User: The target is a PIN domain-containing protein from Bacteroidota: MKQVLFDTNIILDIALNRKPFFDLSAKLFELIDRKKIKAHVTASTITDIYYIAKKDRGNEIAIQFILNLLEIVEVLGVDKNVIIAAINMELNDFEDAVQVSAARSNEIATIITRNKPDFTKSGLDVFTPAEFIESLK
The starting nanobody, numbered sequentially, is: QVQLVESGGGLVQAGGSLRLSCAASRSDEIFAKMGWYRQAPGKQRELVADITRRARTNYADSVKGRFTIARDNAKNTAYLQMNSLKPEDTAVYYCNAKNFYNPGEELWGQGTQVTVSS

Predicted starting complex, target first:
């Protein structure tokens, strides 16, 4: 079973019902349900989702969404070593670097994101949702 | 439009068993939680049992050890096995499914009557 990291925006597309991207993220979630992939998010992604979803739809909805998400994804820790490694990366966005660092720390070689250029220097295999779905056919 | 279709209710003597089924009319909806509520005449609707996608279960105290909930995610169907039925289990049983993506959204079935005679 292939292990992947979901970029925060993959989850936000679902949480905020952001069309047209919602449908592709929903397909990724179906792949998890069918045990085709093992998906991960960082602990920092969880807090980002909470903050944004709470602001949009209130605390109860945000918490329930996170509980739903935790039923199907694994959470990667973000500790001091992950942060230090992220700082030493040549990525433009620190949050992106934290995600890559967490993935590497857990031997996850694939990231799924809408913004491939943000991860060009990551050393990971980088896919958009559409590319990744197609690659499994 | 997605609907929940319940089946398996009916009349049974005390101590007997029934199995309820609740199927979503379309398999492309994803539900975070499916379950049953019941409502006896003159009473408020109460949770009986629910189950998450990863099969974590929750039961009302009044049914623990007698009822078992299960789900088949591929068929978008939940099952309630009701054993050792008692007259106080007599109620209309309503299936409920909570949307995975939109937690505030849920569906209700039309209900199925369960009657337990002494």
């Amino acid at each position: 079973m292939k292990q992947v990291l979901f970029d925060t925006n993959i989850i936000l597309d679902i949480a905020l019902n952001r069309k047209p991207f919602f449908d592709l993220s929903a397909k990724l979630f179906e792949l998890i349900d069918r045990k085709k992939i093992k998906a991960h998010v960082t602990a920092s992604t969880i807090t980002d989702i909470y903050y944004i979803a709470k602001k949009d739809r209130g605390n109860e909805i945000a918490i329930q969404f996170i509980l739903n998400l935790l039923e199907i994804v694994e959470v990667l820790g973000v500790d001091k070593n992950v942060i230090i490694a992220a700082i030493n990366m040549e990525l433009n966005d620190f949050e992106d670097a934290v995600q890559v660092s967490a993935a590497r720390s857990n031997e996850i070689a694939t990231i799924i994101t809408r913004n491939k250029p943000d991860f060009t220097k990551s050393g990971l295999d980088v896919f958009t949702p559409a590319e990744f779905i197609e690659s499994l056919k | 439009q997605v609907q929940l279709v319940e089946s398996g209710g009916g009349l049974v003597q005390a101590g007997g068993s029934l199995r309820l089924s609740c199927a979503a009319s379309r398999s492309d909806e994803i539900f975070a939680k499916m379950g049953w509520y019941r409502q006896a005449p003159g009473k408020q609707r109460e949770l009986v049992a629910d189950i998450t996608r990863r099969a974590r279960t929750n039961y009302a105290d009044s049914v623990k050890g007698r009822f078992t909930i299960a789900r088949d995610n591929a068929k978008n169907t939940a099952y309630l096995q009701m054993n050792s039925l008692k007259p106080e289990d007599t109620a209309v049983y309503y299936c409920n499914a909570k949307n995975f993506y939109n937690p505030g959204e849920e569906l209700w079935g039309q209900g199925t009557q369960v009657t337990v005679s002494s």
Where is the site?

Advisor: It is mostly helical, with hydrophobic target residues such as I14, F29, F65 and I72 bordered by charged ones such as D33 and E71. All structures and binding outcomes here are computed, not measured.

User: The first step is R53→E with R56→A, in CDR2. What happens?

Advisor: These arginines form salt bridges with target D33 and E71, respectively. The pair is predicted to be damaging, and no reliable pose emerges. Losing positive charge beside an acidic patch is a plausible cause.

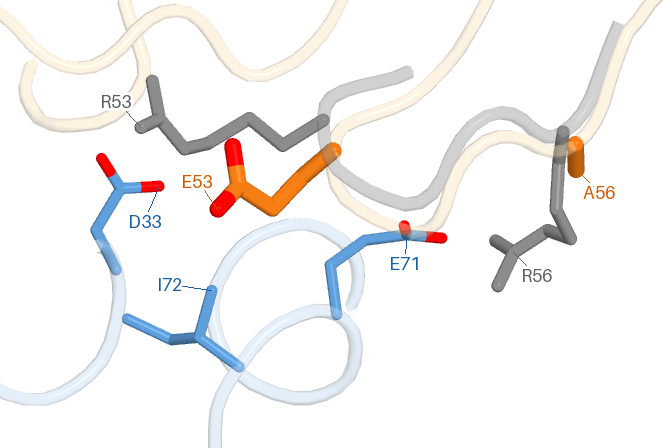
R53→E and R56→A near target D33, E71 and I72, with old side chains gray, new ones orange and target residues blue. Only one of the repeated predictions is pictured each time, with dashes for its possible hydrogen bonds; only those that persist from model to model count as bonds in the text.

User: What about F100→Y in CDR3?

Advisor: F100 rests against target F29, N68 and I72, and its backbone hydrogen-bonds to N68. Tyrosine comes out far behind in the prediction, with no dependable pose. Its hydroxyl may fit poorly in this largely nonpolar spot.

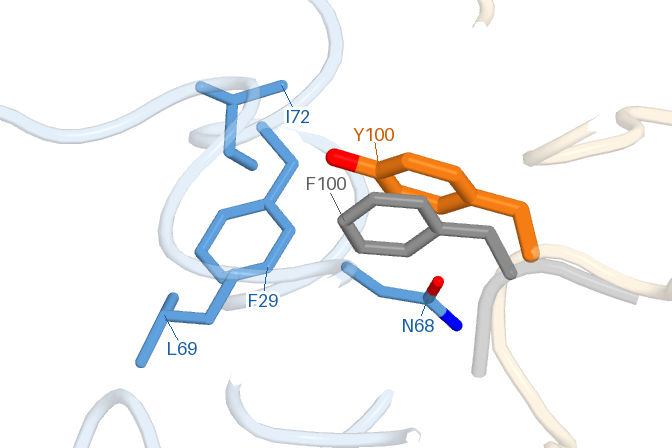
F100→Y beside target F29, N68, L69 and I72.

User: And F100→E with A32→S in CDR1?

Advisor: A32 only grazes target N68, while F100 covers the patch just described. This is predicted to be severely damaging, leaving the pose uncertain. Burying a charge is probably costly, though the serine may contribute.

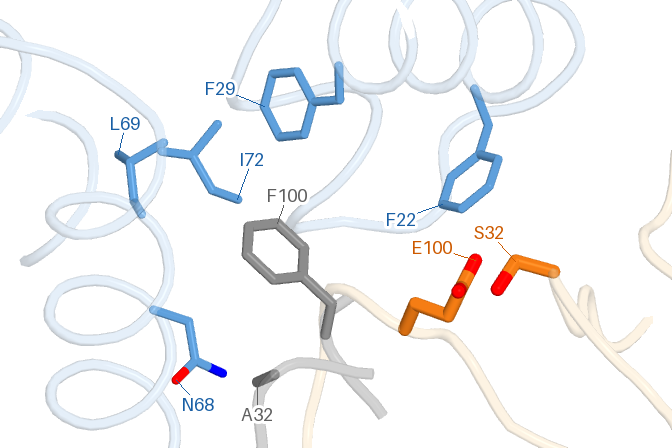
F100→E and A32→S near target F29, N68 and I72.

User: How does R54→Y fare?

Advisor: Binder R54 lies against target E71, with hydrogen bonds involving both backbones. Tyrosine is predicted to be tolerated. It hydrogen-bonds to target D33 and contacts E71 and I72, perhaps offsetting the lost bonds and binder P103's lost contact with target I61. The parent sequence stays.

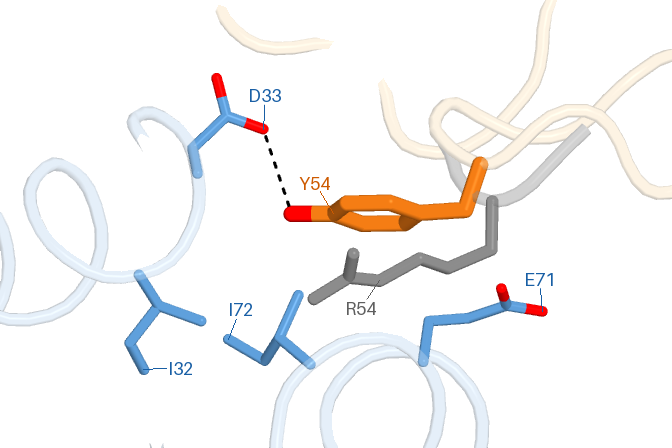
R54→Y beside target D33, E71 and I72.

User: What of N102→F with G104→L?

Advisor: In CDR3, N102 hydrogen-bonds to target R57, and G104 skims I61. The prediction comes out level, so neither is kept. Phenylalanine meets target N17 and F22, and leucine meets I61, apparently trading a polar bond for comparable packing.

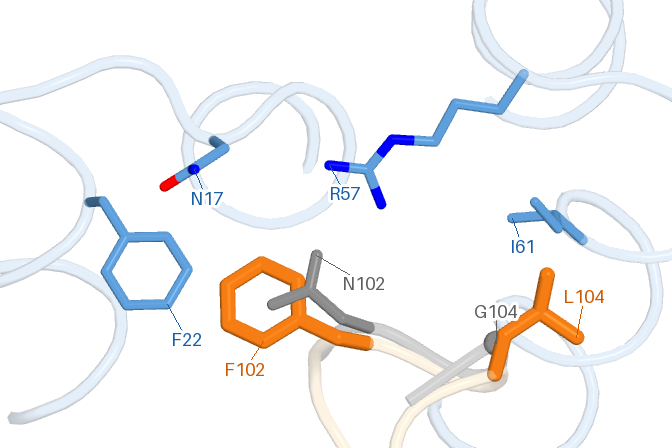
N102→F and G104→L among target N17, F22, R57 and I61.

User: And A55→G with N99→D?

Advisor: Binder A55 has no lasting contact, and N99 brushes target N68. The pair is predicted to be neutral and is left behind. Both positions remain peripheral, and binder N102 loses its bond to target R57, suggesting that bond is dispensable.

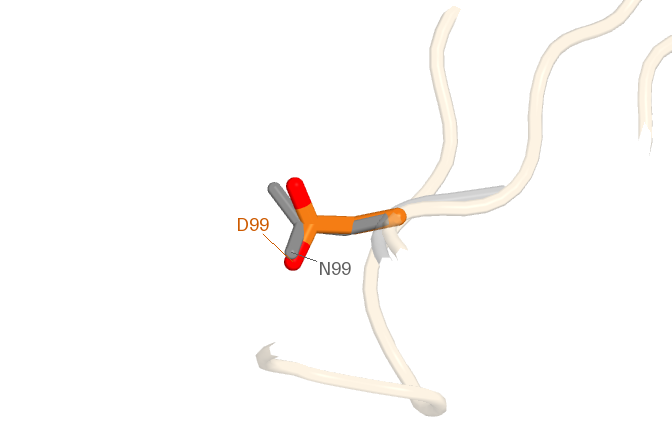
N99→D, with no target residue close enough to draw.

User: What does T52→K with Y101→F do?

Advisor: Binder T52 hardly reaches target E71, while Y101 nestles among I14, F22, A26 and F29. These mutations are predicted to be tolerated, without being adopted. Lysine remains marginal, while phenylalanine contacts target I14, A15, F29 and F65 and bonds to R57 through its backbone. The hydroxyl seems unnecessary.

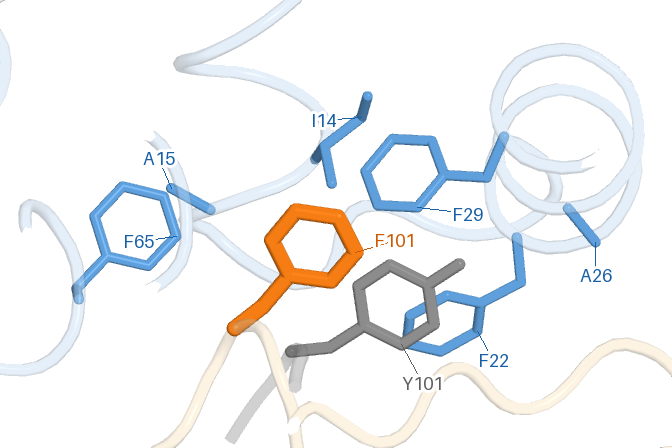
Y101→F among target I14, A15, F22, A26, F29 and F65.

User: How about R53→F with F100→L?

Advisor: These replace the salt bridge to target D33 and the ring against F29, N68 and I72. The variant falls far behind in the prediction. With no trustworthy pose, neither mutation can be singled out.

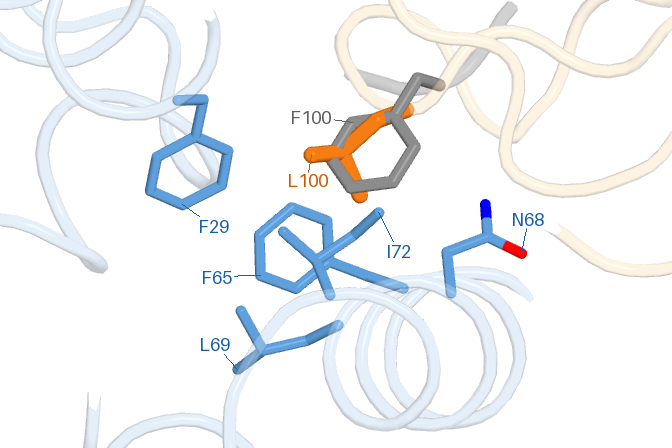
F100→L near target F29, N68 and I72.

User: And E29→H with I30→M in CDR1?

Advisor: Binder E29 makes no steady contact, and I30 just brushes target E30. The pair is predicted to be advantageous and joins the parent sequence. Histidine makes no steady contact either, but methionine reaches target D33 and I72. Added packing may help, as may removing a negative charge near an acidic surface.

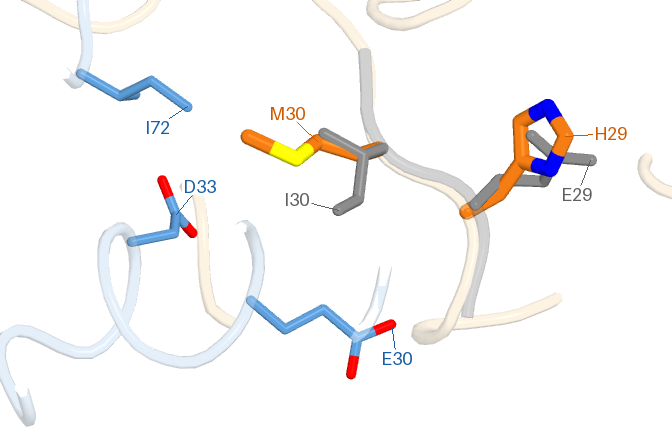
I30→M and E29→H with target E30, D33 and I72.

User: What about R53→H with P103→H?

Advisor: Binder R53 pairs with target D33, and P103 sits against I61, Q64 and F65. The predicted damage is large, and the pose is unresolved. Histidine may fit poorly where the compact proline sat, though both changes could matter.

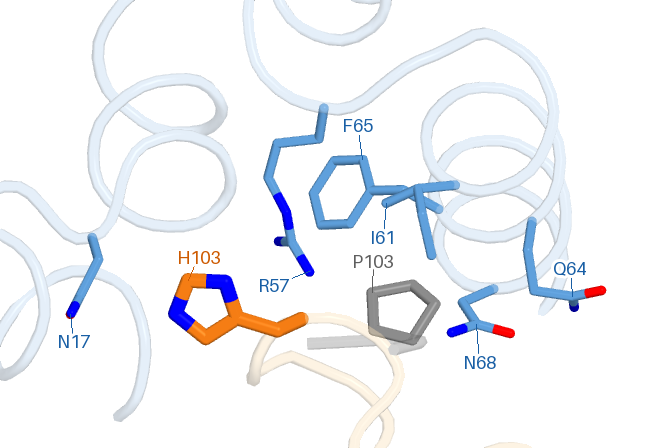
P103→H overlaid on the parent's pose, near target I61, Q64 and F65.

User: And R53→S alone?

Advisor: This also removes the salt bridge to target D33. It is predicted to be tolerated, and the parent sequence stands. Serine makes only glancing contacts and binder R54 loses a backbone bond to target E71, but framework N73 now hydrogen-bonds to D33, possibly compensating.

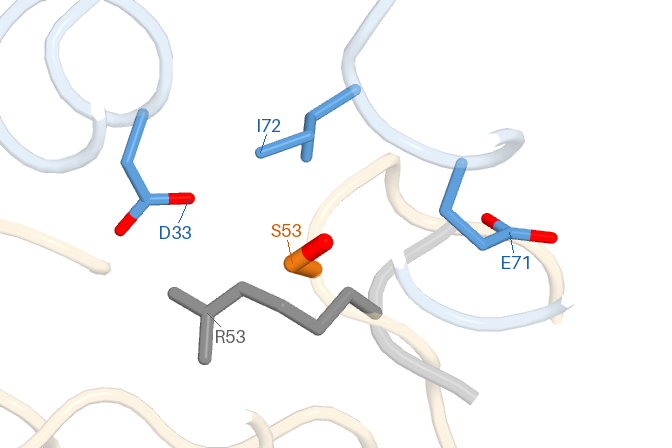
R53→S beside target D33, E71 and I72.

User: What happens with F100→L and Y101→F together?

Advisor: Binder F100 contacts target F29, N68 and I72, and Y101 contacts I14, F22, A26 and F29. This comes out ahead in the prediction, and both are carried forward. Leucine retains only N68, including the backbone bond, while phenylalanine keeps tyrosine's neighbors. Binder A32, T52 and R54 gain contacts with target N68, E71 and V73, respectively, though M30 loses I72 and N102 loses R57. The smaller side chains may let the loops settle better, which also casts suspicion on R53→F in leucine's earlier pairing.

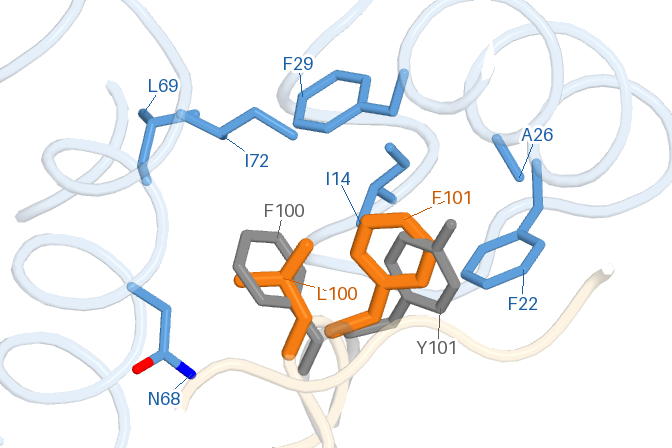
F100→L and Y101→F near target I14, F22, F29 and N68.

User: How does R54→Y with F101→E do?

Advisor: Binder R54 now hydrogen-bonds to the backbone of target L70, E71 and V73 and forms a salt bridge with E74, while F101 fills its hydrophobic pocket. The pair is predicted to be highly damaging, with no credible pose. Charge in that pocket is the likelier cause, although R54 has more to lose than before.

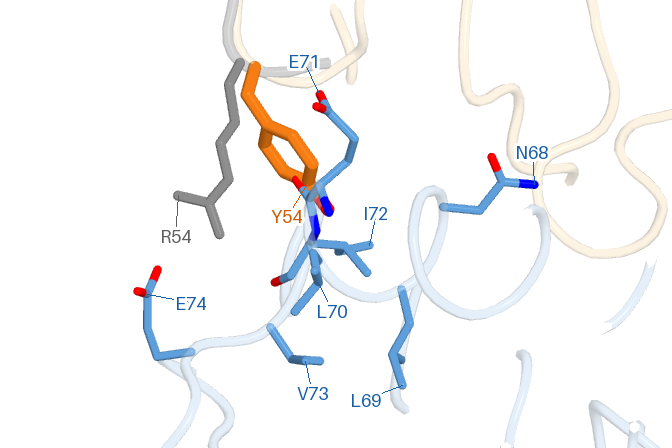
R54→Y overlaid on the parent's pose, near target L70, E71, V73 and E74.

User: And A32→N with N102→D?

Advisor: Binder A32 sits against target N68, and N102 scarcely reaches R57. The variant comes out behind in the prediction. Asparagine hydrogen-bonds to target N68 and touches E71, and aspartate forms a salt bridge with R57, so the contacts do not explain the loss.

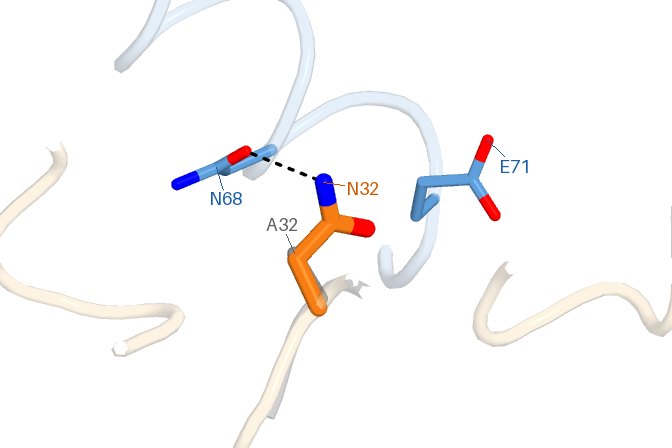
A32→N beside target N68 and E71.

User: What of T52→P with P103→Y?

Advisor: Binder T52 hydrogen-bonds to target E71, and P103 lies against I61, Q64 and F65. The prediction puts this far behind, without a settled pose. Proline cannot supply threonine's hydrogen bond, and tyrosine may crowd the target helix.

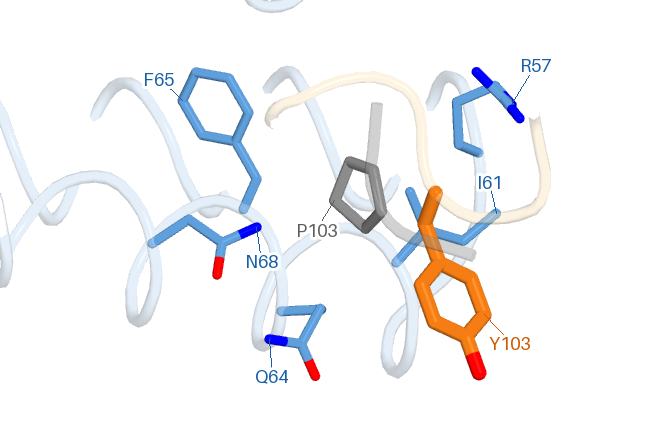
P103→Y near target I61, Q64 and F65.

User: And L100→I?

Advisor: Leucine touches target N68 and bonds to it through the backbone. Isoleucine is predicted to be damaging. It keeps those contacts and adds target I72, and binder N102 regains R57, but binder N99 loses its backbone bond to N68. Branching nearer the backbone may distort the loop.

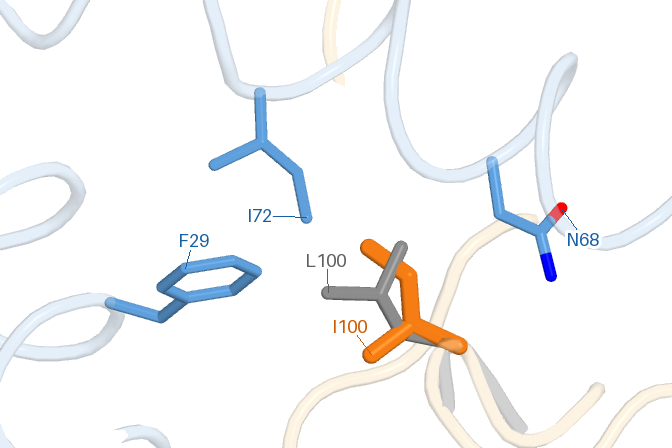
L100→I beside target F29, N68 and I72.

User: What about M30→F?

Advisor: Binder M30 now rests on target F29 and E30. Phenylalanine is predicted to be advantageous and enters the parent sequence. It keeps both neighbors and adds target I14 and A26, while binder F101 gives up F22 and A26. Binder R53 and L100 gain target I72, and framework A74 meets R34. The ring probably covers the hydrophobic patch more fully.

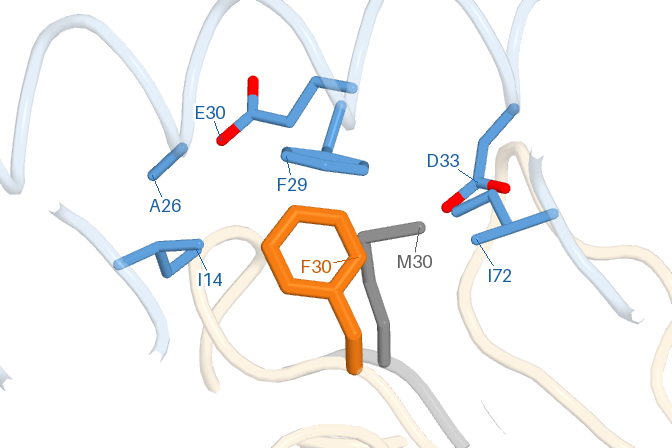
M30→F among target I14, A26, F29 and E30.

User: Which design is best overall, and what does this target want?

Advisor: The best carries E29→H, I30→F, F100→L and Y101→F, and comes out far ahead of the start in the prediction: QVQLVESGGGLVQAGGSLRLSCAASRSDHFFAKMGWYRQAPGKQRELVADITRRARTNYADSVKGRFTIARDNAKNTAYLQMNSLKPEDTAVYYCNAKNLFNPGEELWGQGTQVTVSS

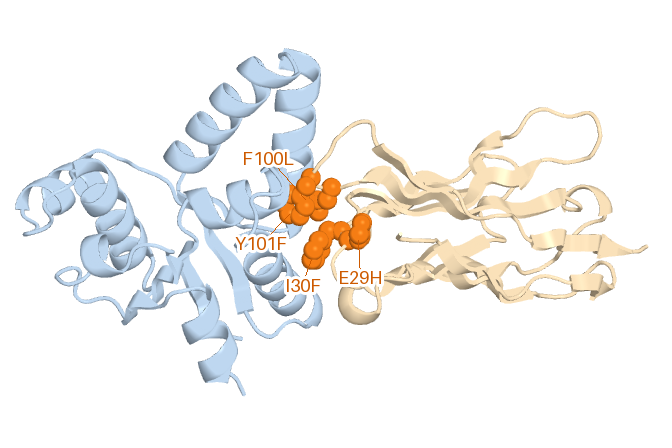
The final complex, with the target pale blue, the binder pale orange and side chains that differ from the start as orange spheres.

The predictions favor aromatic rings at binder positions 30 and 101, covering the hydrophobic surface around target I14 and F29. They favor leucine at 100, alongside F101, with backbone bonds from 99 and 100 to target N68, and proline at 103 against I61, Q64 and F65. In CDR2, T52 and arginines at 53, 54 and 56 suit the acidic edge of target D33, E71 and E74, though 53 and 54 each tolerate a substitution in an earlier parent sequence.

They disfavor tyrosine or isoleucine at 100. From paired mutations, and so less certainly, they also argue against acidic residues at 100 or 101, large rings at 103 and stripping several positive charges from CDR2.